How does a small helical protein hold on to a surface where greasy side chains lie among charges of both signs? It has to cover the nonpolar patches while giving nearby charged groups a partner or leaving them in water. That is the problem posed by this site on 8-oxo-dGTP diphosphatase from Bacillota, and our candidate is a minibinder of 78 residues. Every structure and binding effect here is a prediction, and nothing has been measured.

The target sequence: MKSSNKIVVALKGVIVNEGRVLIVQRAKEDKIGGGTWECVGGKIEFGEELESALLREIKEEVGLSVTVEKLLYATTFKTDPTRQVVILTYLCSSDSSNAILSKEHSSFKWATKEQLRLLLSPEIITDFEKNNVFSIEVLN

The starting binder: QELSREEIREEALKFLTELVDGNEKAGSLDPEWQRANGVTFEDVKRYKEKFEKGLPYTEEEFQKAVRTAAFFKKYYDI

Structure prediction before any mutation:
């Protein structure tokens, strides 16, 4: 049905190892948005539990097995009057820094807090500032 | 492999157009979307017009327009 309202849920991980956060760079050949940096994550599939979906996305994208620690914040917005996106951002910890990228990303970095502010897309920085992500103890 | 500035502009125009069209009846963008991206609906309409008609824009305007289009593309069809 063309006009039915839809809600889509995406999950993101702030994955920490030794005070640094894993960020990934979108493949540069994407027509727009290529080369931008973001946290690891993806869309929930119908029937998945939230943390299991996040663990699956992290394993698929960067090959890591992490612990989901807690929800940091949630945001929501509409792309138009009939379509709403909900984004849940979790704190995760990893004992390993040996990331193995999927083909959808061209690079990764275990970023310091300063590097996060320099490299992450501005909308992510805005959300991190609003939700005091830069103030969490494991980054300081 | 890397897109030219013209190819980026054309792709961005596609998504700016869909963003404007999808929100034209409401006359505004979602407030949280505006806050997160630092643009208003009027900004987006202006960017679309400049790209569409070949009107002059600053580098800041180009980057904001492309970022806005990329953000919309990211969430348009997930």
């Amino acid at each position: 049905m063309k006009s039915s309202n839809k809600i889509v849920v995406a999950l993101k991980g702030v994955i920490v190892n030794e005070g640094r956060v894993l960020i990934v760079q979108r493949a540069k050949e994407d027509k727009i948005g290529g080369g931008t940096w973001e946290c690891v994550g993806g869309k929930i599939e119908f029937g998945e539990e939230l943390e299991s979906a996040l663990l699956r996305e992290i394993k698929e994208e960067v090959g890591l097995s992490v612990t989901v620690e807690k929800l940091l914040y949630a945001t929501t917005f509409k792309t138009d009057p009939t379509r709403q996106v909900v984004i849940l951002t979790y704190l995760c910890s990893s004992d390993s820094s040996n990331a193995i990228l999927s083909k959808e990303h061209s690079s990764f970095k275990w970023a310091t807090k300063e590097q996060l502010r320099l490299l992450l897309s501005p909308e992510i920085i805005t959300d991190f500032e609003k939700n005091n992500v830069f103030s969490i103890e494991v980054l300081n | 492999q890397e897109l030219s500035r013209e190819e980026i502009r054309e792709e961005a125009l596609k998504f700016l157009t869909e963003l404007v069209d999808g929100n034209e009846k409401a006359g505004s963008l979602d407030p949280e979307w505006q806050r997160a991206n630092g643009v208003t609906f009027e900004d987006v309409k202006r960017y679309k017009e400049k790209f569409e008609k070949g009107l002059p824009y600053t580098e800041e305007e180009f980057q904001k327009a492309v970022r806005t289009a990329a953000f919309f593309k990211k969430y348009y069809d997930i």

Each step is compared with the baseline, meaning the best design so far.

Step 1. In helix 4 of the binder, A70 and K73 both rest against I32 in a target loop. What happens with A70K and K73L together?

Result: The variant underperforms badly in silico, and the baseline stays. No reliable pose is predicted. Lysine may crowd the spot that alanine fills, or leucine may be a poor substitute for the long, charged K73, but the pair cannot tell us which.

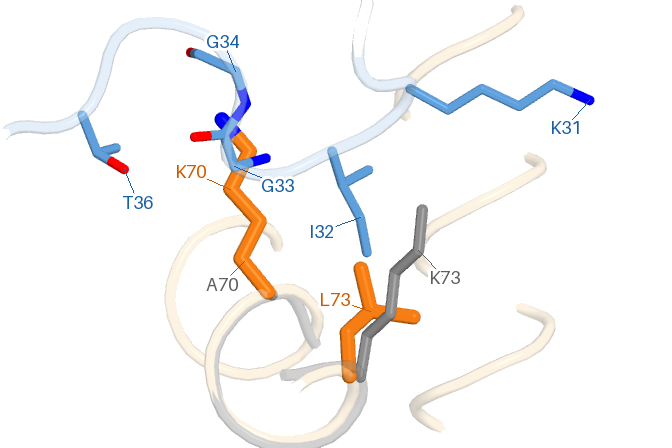
A70K and K73L are overlaid on the baseline pose near target K31, I32 and G33, with old side chains gray, new ones orange and target residues blue. The close-ups each come from a single predicted structure, whose polar contacts are dashed; only those that persist from model to model count as bonds in the text.

Step 2. Binder R35, in helix 2, forms a salt bridge with target D127 but also sits near the positive target K130. What does reversing its charge with R35E do?

Result: The modelled interface deteriorates sharply, and the binder cannot be placed with confidence. A likely reason is that glutamate turns the attraction to target D127 into repulsion, which outweighs anything K130 could offer.

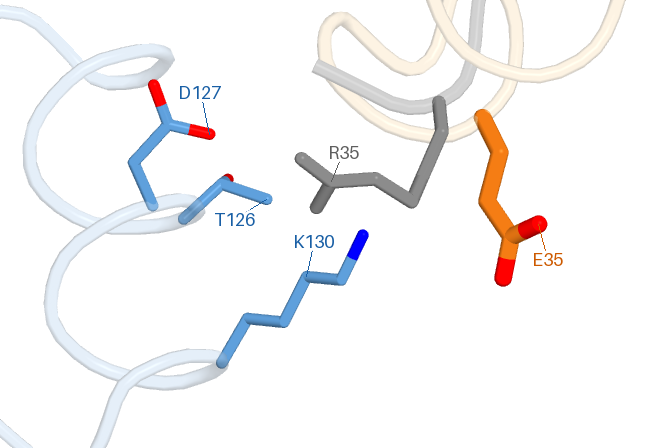
R35E is overlaid on the baseline pose beside target T126, D127 and K130.

Step 3. Binder A36, in helix 2, only grazes target P122, E123 and T126, while binder K73 lies against target I32. How do the larger side chains of A36Q and K73Y fare?

Result: This pair underperforms by a wide margin in silico and yields no trustworthy pose. It shares the loss of K73 with step 1, which casts suspicion on that change, though neither step isolates it.

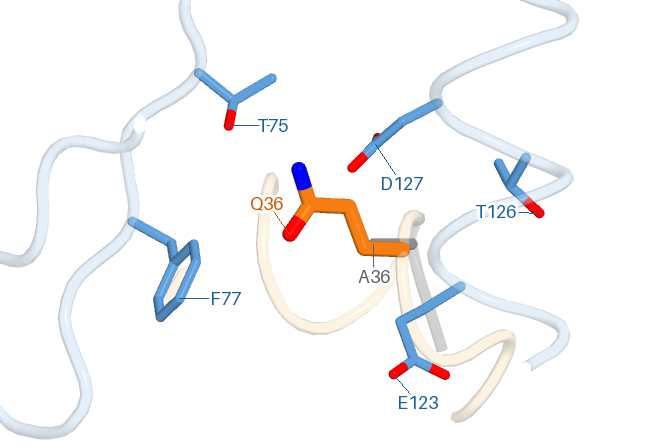
A36Q is overlaid on the baseline pose among target T75, F77, E123, T126 and D127.

Step 4. Return to binder R35 and its salt bridge with target D127. What if the edit keeps the positive charge, as R35K does?

Result: Lysine underperforms in silico, less severely than glutamate, and R35 stays. The pose is too uncertain to read contacts from. Charge alone seems insufficient, perhaps because arginine reaches farther and can offer a carboxylate paired hydrogen bonds.

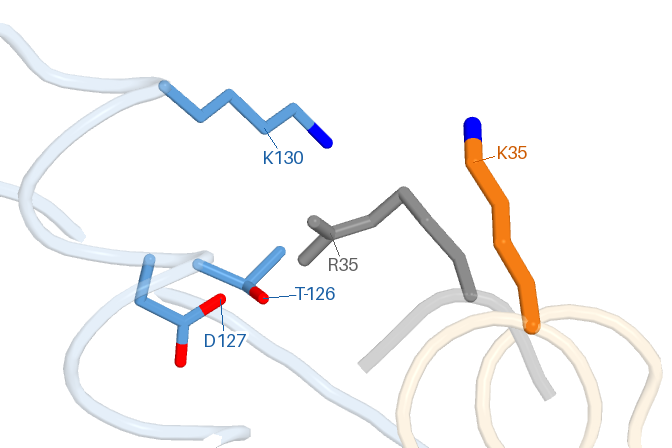
R35K is shown with target T126, D127 and K130.

Step 5. Binder K74, in helix 4, pairs with target E38 while lying close to the like charge of target K12. How does the uncharged K74L compare?

Result: There is a large deterioration in the modelled interface, with no dependable placement of the binder. Leucine removes any repulsion from target K12, but it also gives up the salt bridge and presumably puts hydrocarbon among charges that need partners or water.

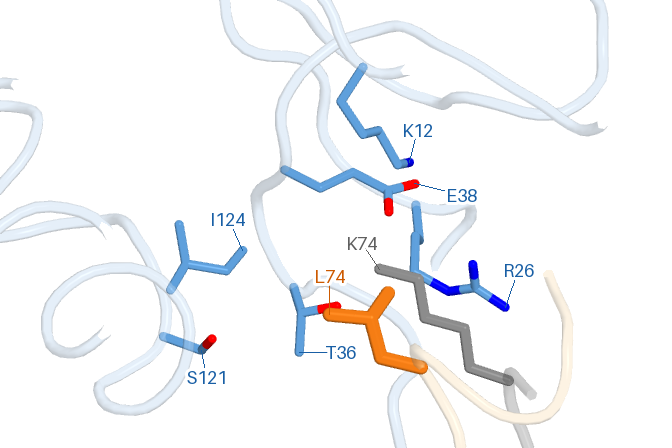
K74L is shown with target residues including K12, R26 and E38.

Step 6. An acid in place of binder K74 would meet the same neighbors, target K12 and E38, with attraction and repulsion exchanged. What comes of K74D?

Result: It heavily underperforms the baseline in silico, and its pose is unresolved. Taken with the leucine variant, this suggests that pairing with target E38 matters more than accommodating K12.

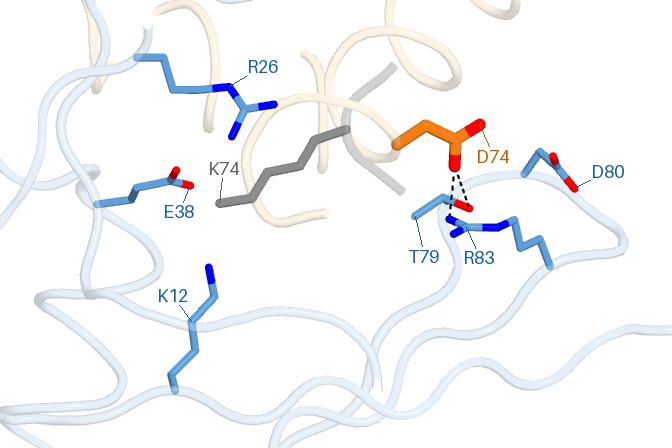
K74D appears with target K12, R26, E38 and R83.

Step 7. Binder Y76, in helix 4, hydrogen bonds to target R83 through its backbone. What follows when Y76S removes the ring?

Result: The modelled interface holds about level, and the edit is not carried forward. Serine only brushes target T79 and R83. Elsewhere, binder K74 gains a salt bridge with target E123, and binder I78 meets target K43. Either the ring contributes little or these gains offset its loss.

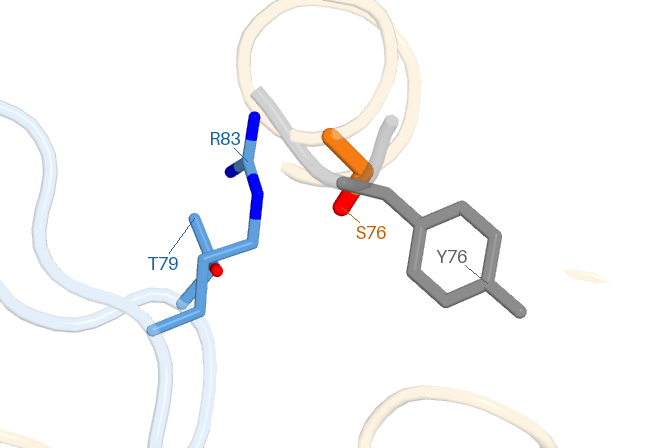
Y76S is shown beside target T79 and R83.

Step 8. In helix 1, binder E11 lies against K31 and I32 of the target loop. How does an aromatic ring do there, with E11Y?

Result: The variant underperforms in silico and is set aside. With no reliable pose, the reason is a guess: glutamate may suit the positive target K31 even without a salt bridge, or tyrosine may be too bulky.

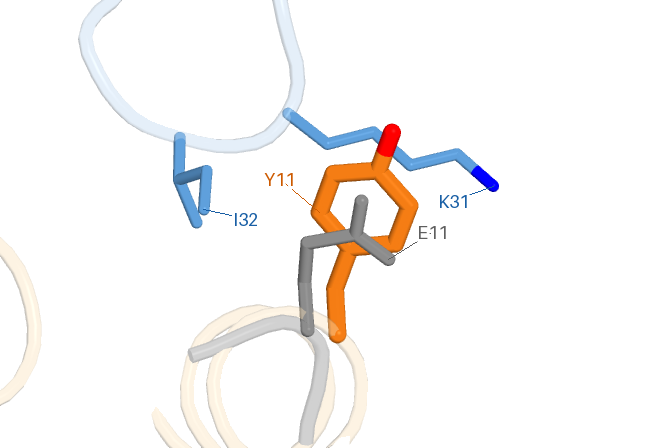
E11Y is shown beside target K31 and I32.

Step 9. Binder L3, in the loop at the start of the chain, touches target K31. What does L3F do?

Result: The modelled interface improves greatly, and L3F enters the baseline. Phenylalanine keeps the contact with target K31 and also reaches target E29. Both charged residues have nonpolar stems, and a broad, flat ring probably covers them better than leucine can.

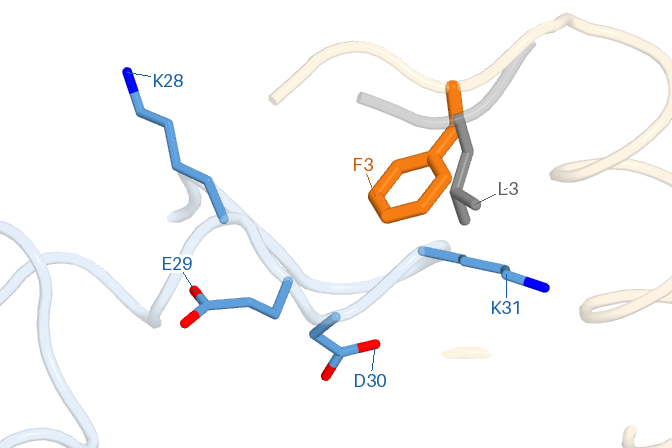
L3F is shown with target K28, E29, D30 and K31.

Step 10. In this baseline, binder A36 makes only glancing contact with target E123, T126 and D127. What is the effect of A36K?

Result: Lysine outperforms alanine in silico, so the baseline now carries L3F and A36K. The new side chain lies along target T75, F77 and D127, with a hydrogen bond to T75 and a salt bridge to D127. The gain plausibly comes from filling unused space while bringing a positive charge to an acid. Glutamine in step 3 lacks that charge, although its companion edit prevents a clean comparison.

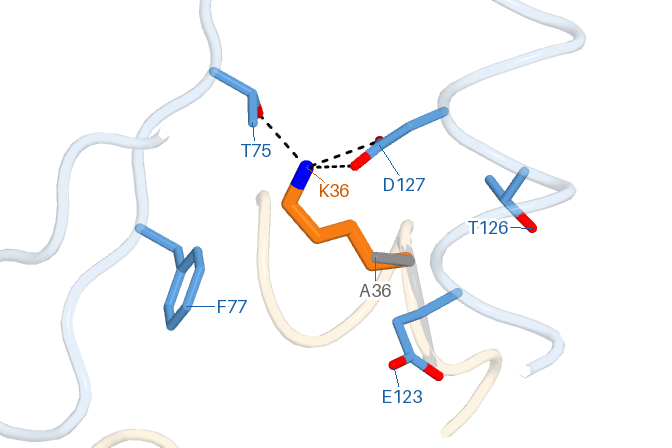
A36K is shown among target T75, F77, E123, T126 and D127.

Step 11. Binder Y75, in helix 4, sits on the target strand residues F77, V85 and I87, and its backbone hydrogen bonds to target R83. How does Y75Q fare?

Result: The modelled interface deteriorates, so tyrosine stays. Glutamine keeps the backbone bond and touches target F77 and T79, but leaves V85 and I87. Binder I78 also loses its backbone bond to target R83. New polar contacts elsewhere, including binder E32 with target K130, apparently cannot make up for uncovering the hydrophobic patch.

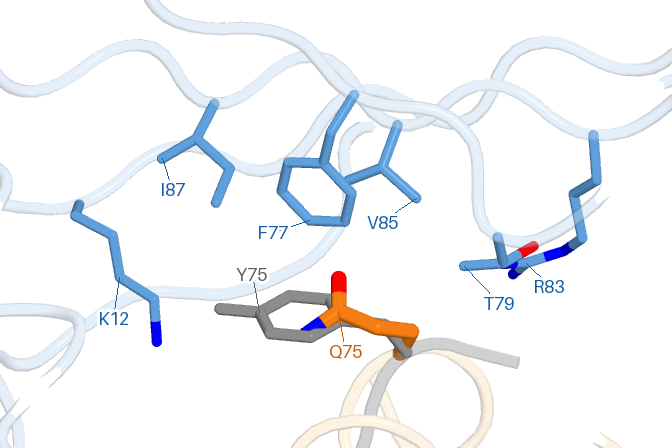
Y75Q is shown with target F77, T79, R83, V85 and I87.

Step 12. Binder R35 and K74 form salt bridges with target D127 and E38, respectively. What happens when R35E is combined with K74Q?

Result: The combination strongly underperforms in silico. Binder E35 now pairs with target K130, Q74 hydrogen bonds to target E38, and binder D30 loses its bond to the backbone of target K78. Each new residue finds a partner, yet together they seem poor replacements for the original bridges. How the cost divides between them is unknown.

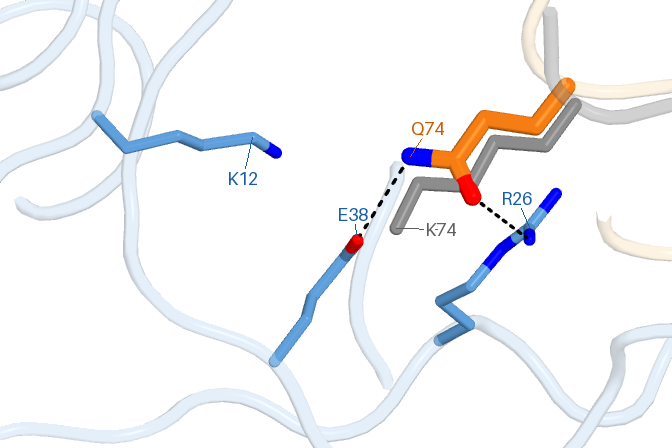
K74Q is shown with target K12, R26 and E38.

Step 13. In helix 4, binder A69 scarcely reaches target I32, while binder F71 rests on target F77 and E123. What do A69M and F71L do together?

Result: The modelled interface deteriorates steeply, and no convincing pose emerges. Leucine may lose useful ring contact with target F77, or methionine may crowd the loop around target I32. Either edit could be responsible.

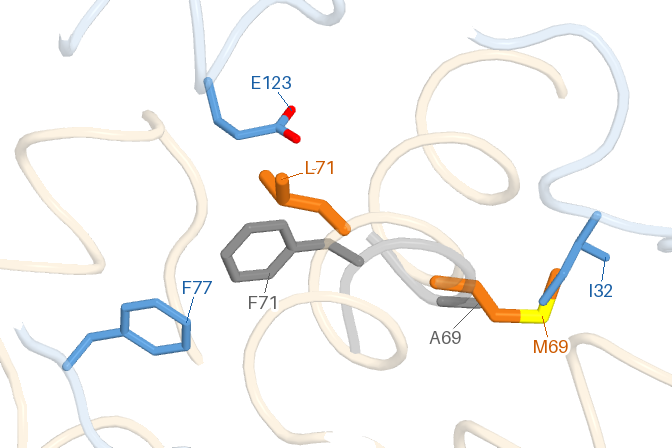
A69M and F71L are overlaid on the baseline pose near target I32, F77 and E123.

Step 14. Binder W33, in helix 2, contacts target F77 and T79, and binder Y76 has its backbone bond to target R83. What should we expect from W33F with Y76K?

Result: The pair outperforms the baseline in silico, and both edits are kept. Binder F33 touches only target F77, K76 retains the backbone bond, and binder E32 gains a salt bridge with target K130. The smaller ring may let helix 2 settle differently, but the contacts explain little, and neither edit can take the credit alone.

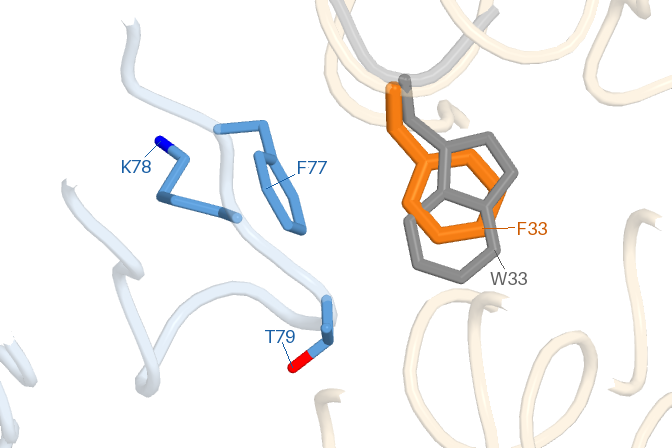
W33F is shown with target F77, K78 and T79.

Step 15. Binder F71 lies on target F77 and E123, and its neighbor F72 lies on target T79. What if both become aliphatic, through F71V and F72L?

Result: This variant underperforms in silico, and both rings stay. Binder V71 keeps target E123 but loses F77, while L72 still meets T79. Binder N23 also loses its contacts with target T79 and D80, although binder K74 gains a bridge to target E123. The smaller side chains probably loosen the packing in this region.

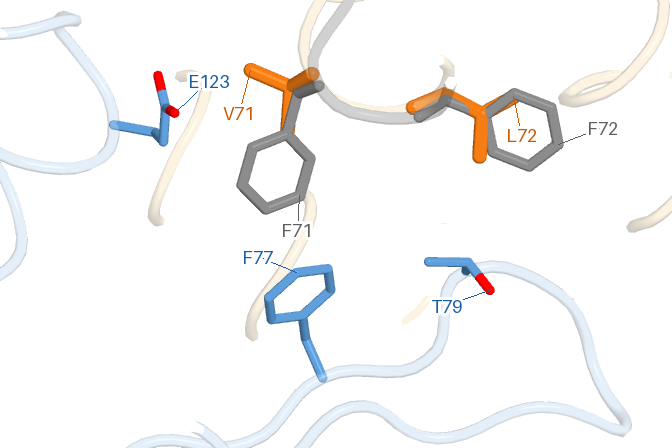
F71V and F72L are shown with target F77, T79 and E123.

Step 16. The binder's own D30, in a loop, nestles against target F77 and K78 and hydrogen bonds to the K78 backbone. How does the nonpolar D30I compare?

Result: The modelled interface deteriorates severely, and the edit is dropped. Isoleucine still touches target K78 but loses the hydrogen bond and the F77 contact. Binder N23 lets go of target T79 and D80 as well, which suggests that aspartate helps position this whole stretch of the binder.

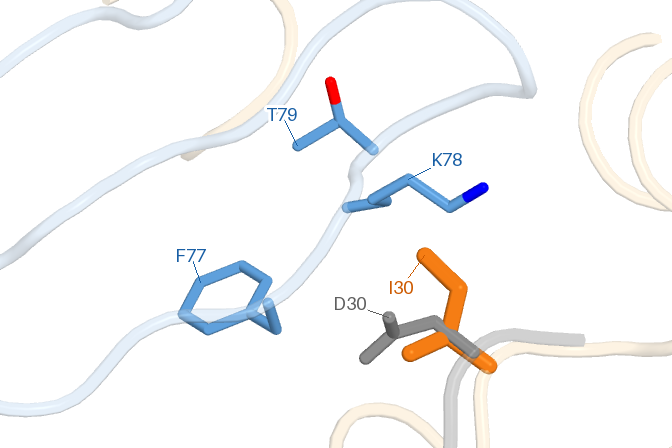
Binder D30I is shown with target F77, K78 and T79.

The best design of the series carries L3F, W33F, A36K and Y76K. It far outperforms the start in silico, and its interface is predicted with confidence.

Its sequence: QEFSREEIREEALKFLTELVDGNEKAGSLDPEFQRKNGVTFEDVKRYKEKFEKGLPYTEEEFQKAVRTAAFFKKYKDI

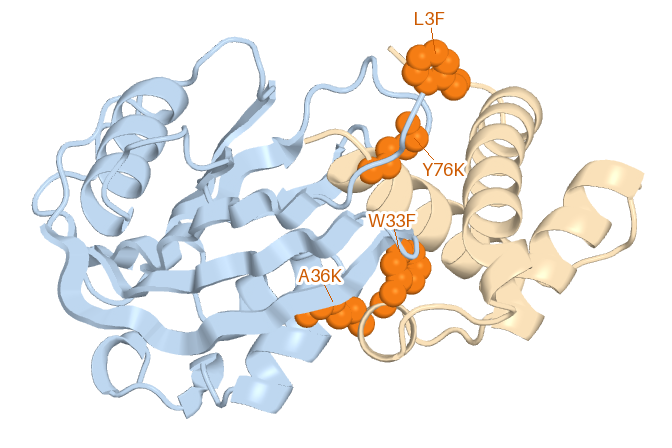
The whole final complex is shown with the target pale blue, the binder pale orange and the side chains that differ from the start as orange spheres.

So what does this target want from a binder? The predictions favor aromatic cover around target F77, supplied by binder F33, F71 and Y75, with Y75 extending over target V85 and I87. Beside that patch, they favor aspartate at binder position 30 to accept a hydrogen bond from the target backbone. At the target loop from E29 to I32, they favor phenylalanine at binder position 3 and glutamate at 11. Binder A70 and K73 also line that loop, though the evidence for them, as for F33 and F71, comes only from paired edits.

Among the charges, predicted binding is best with long, positive side chains facing the target's acids: binder R35 and K36 at target D127, and binder K74 at target E38. Binder position 76, which bonds through its backbone, appears tolerant. The changes to avoid, on these predictions, are replacing R35 or K74 to escape a nearby like charge, stripping the rings that helix 4 lays on target F77, and trading the hydrogen bond of binder D30 for a hydrophobic side chain.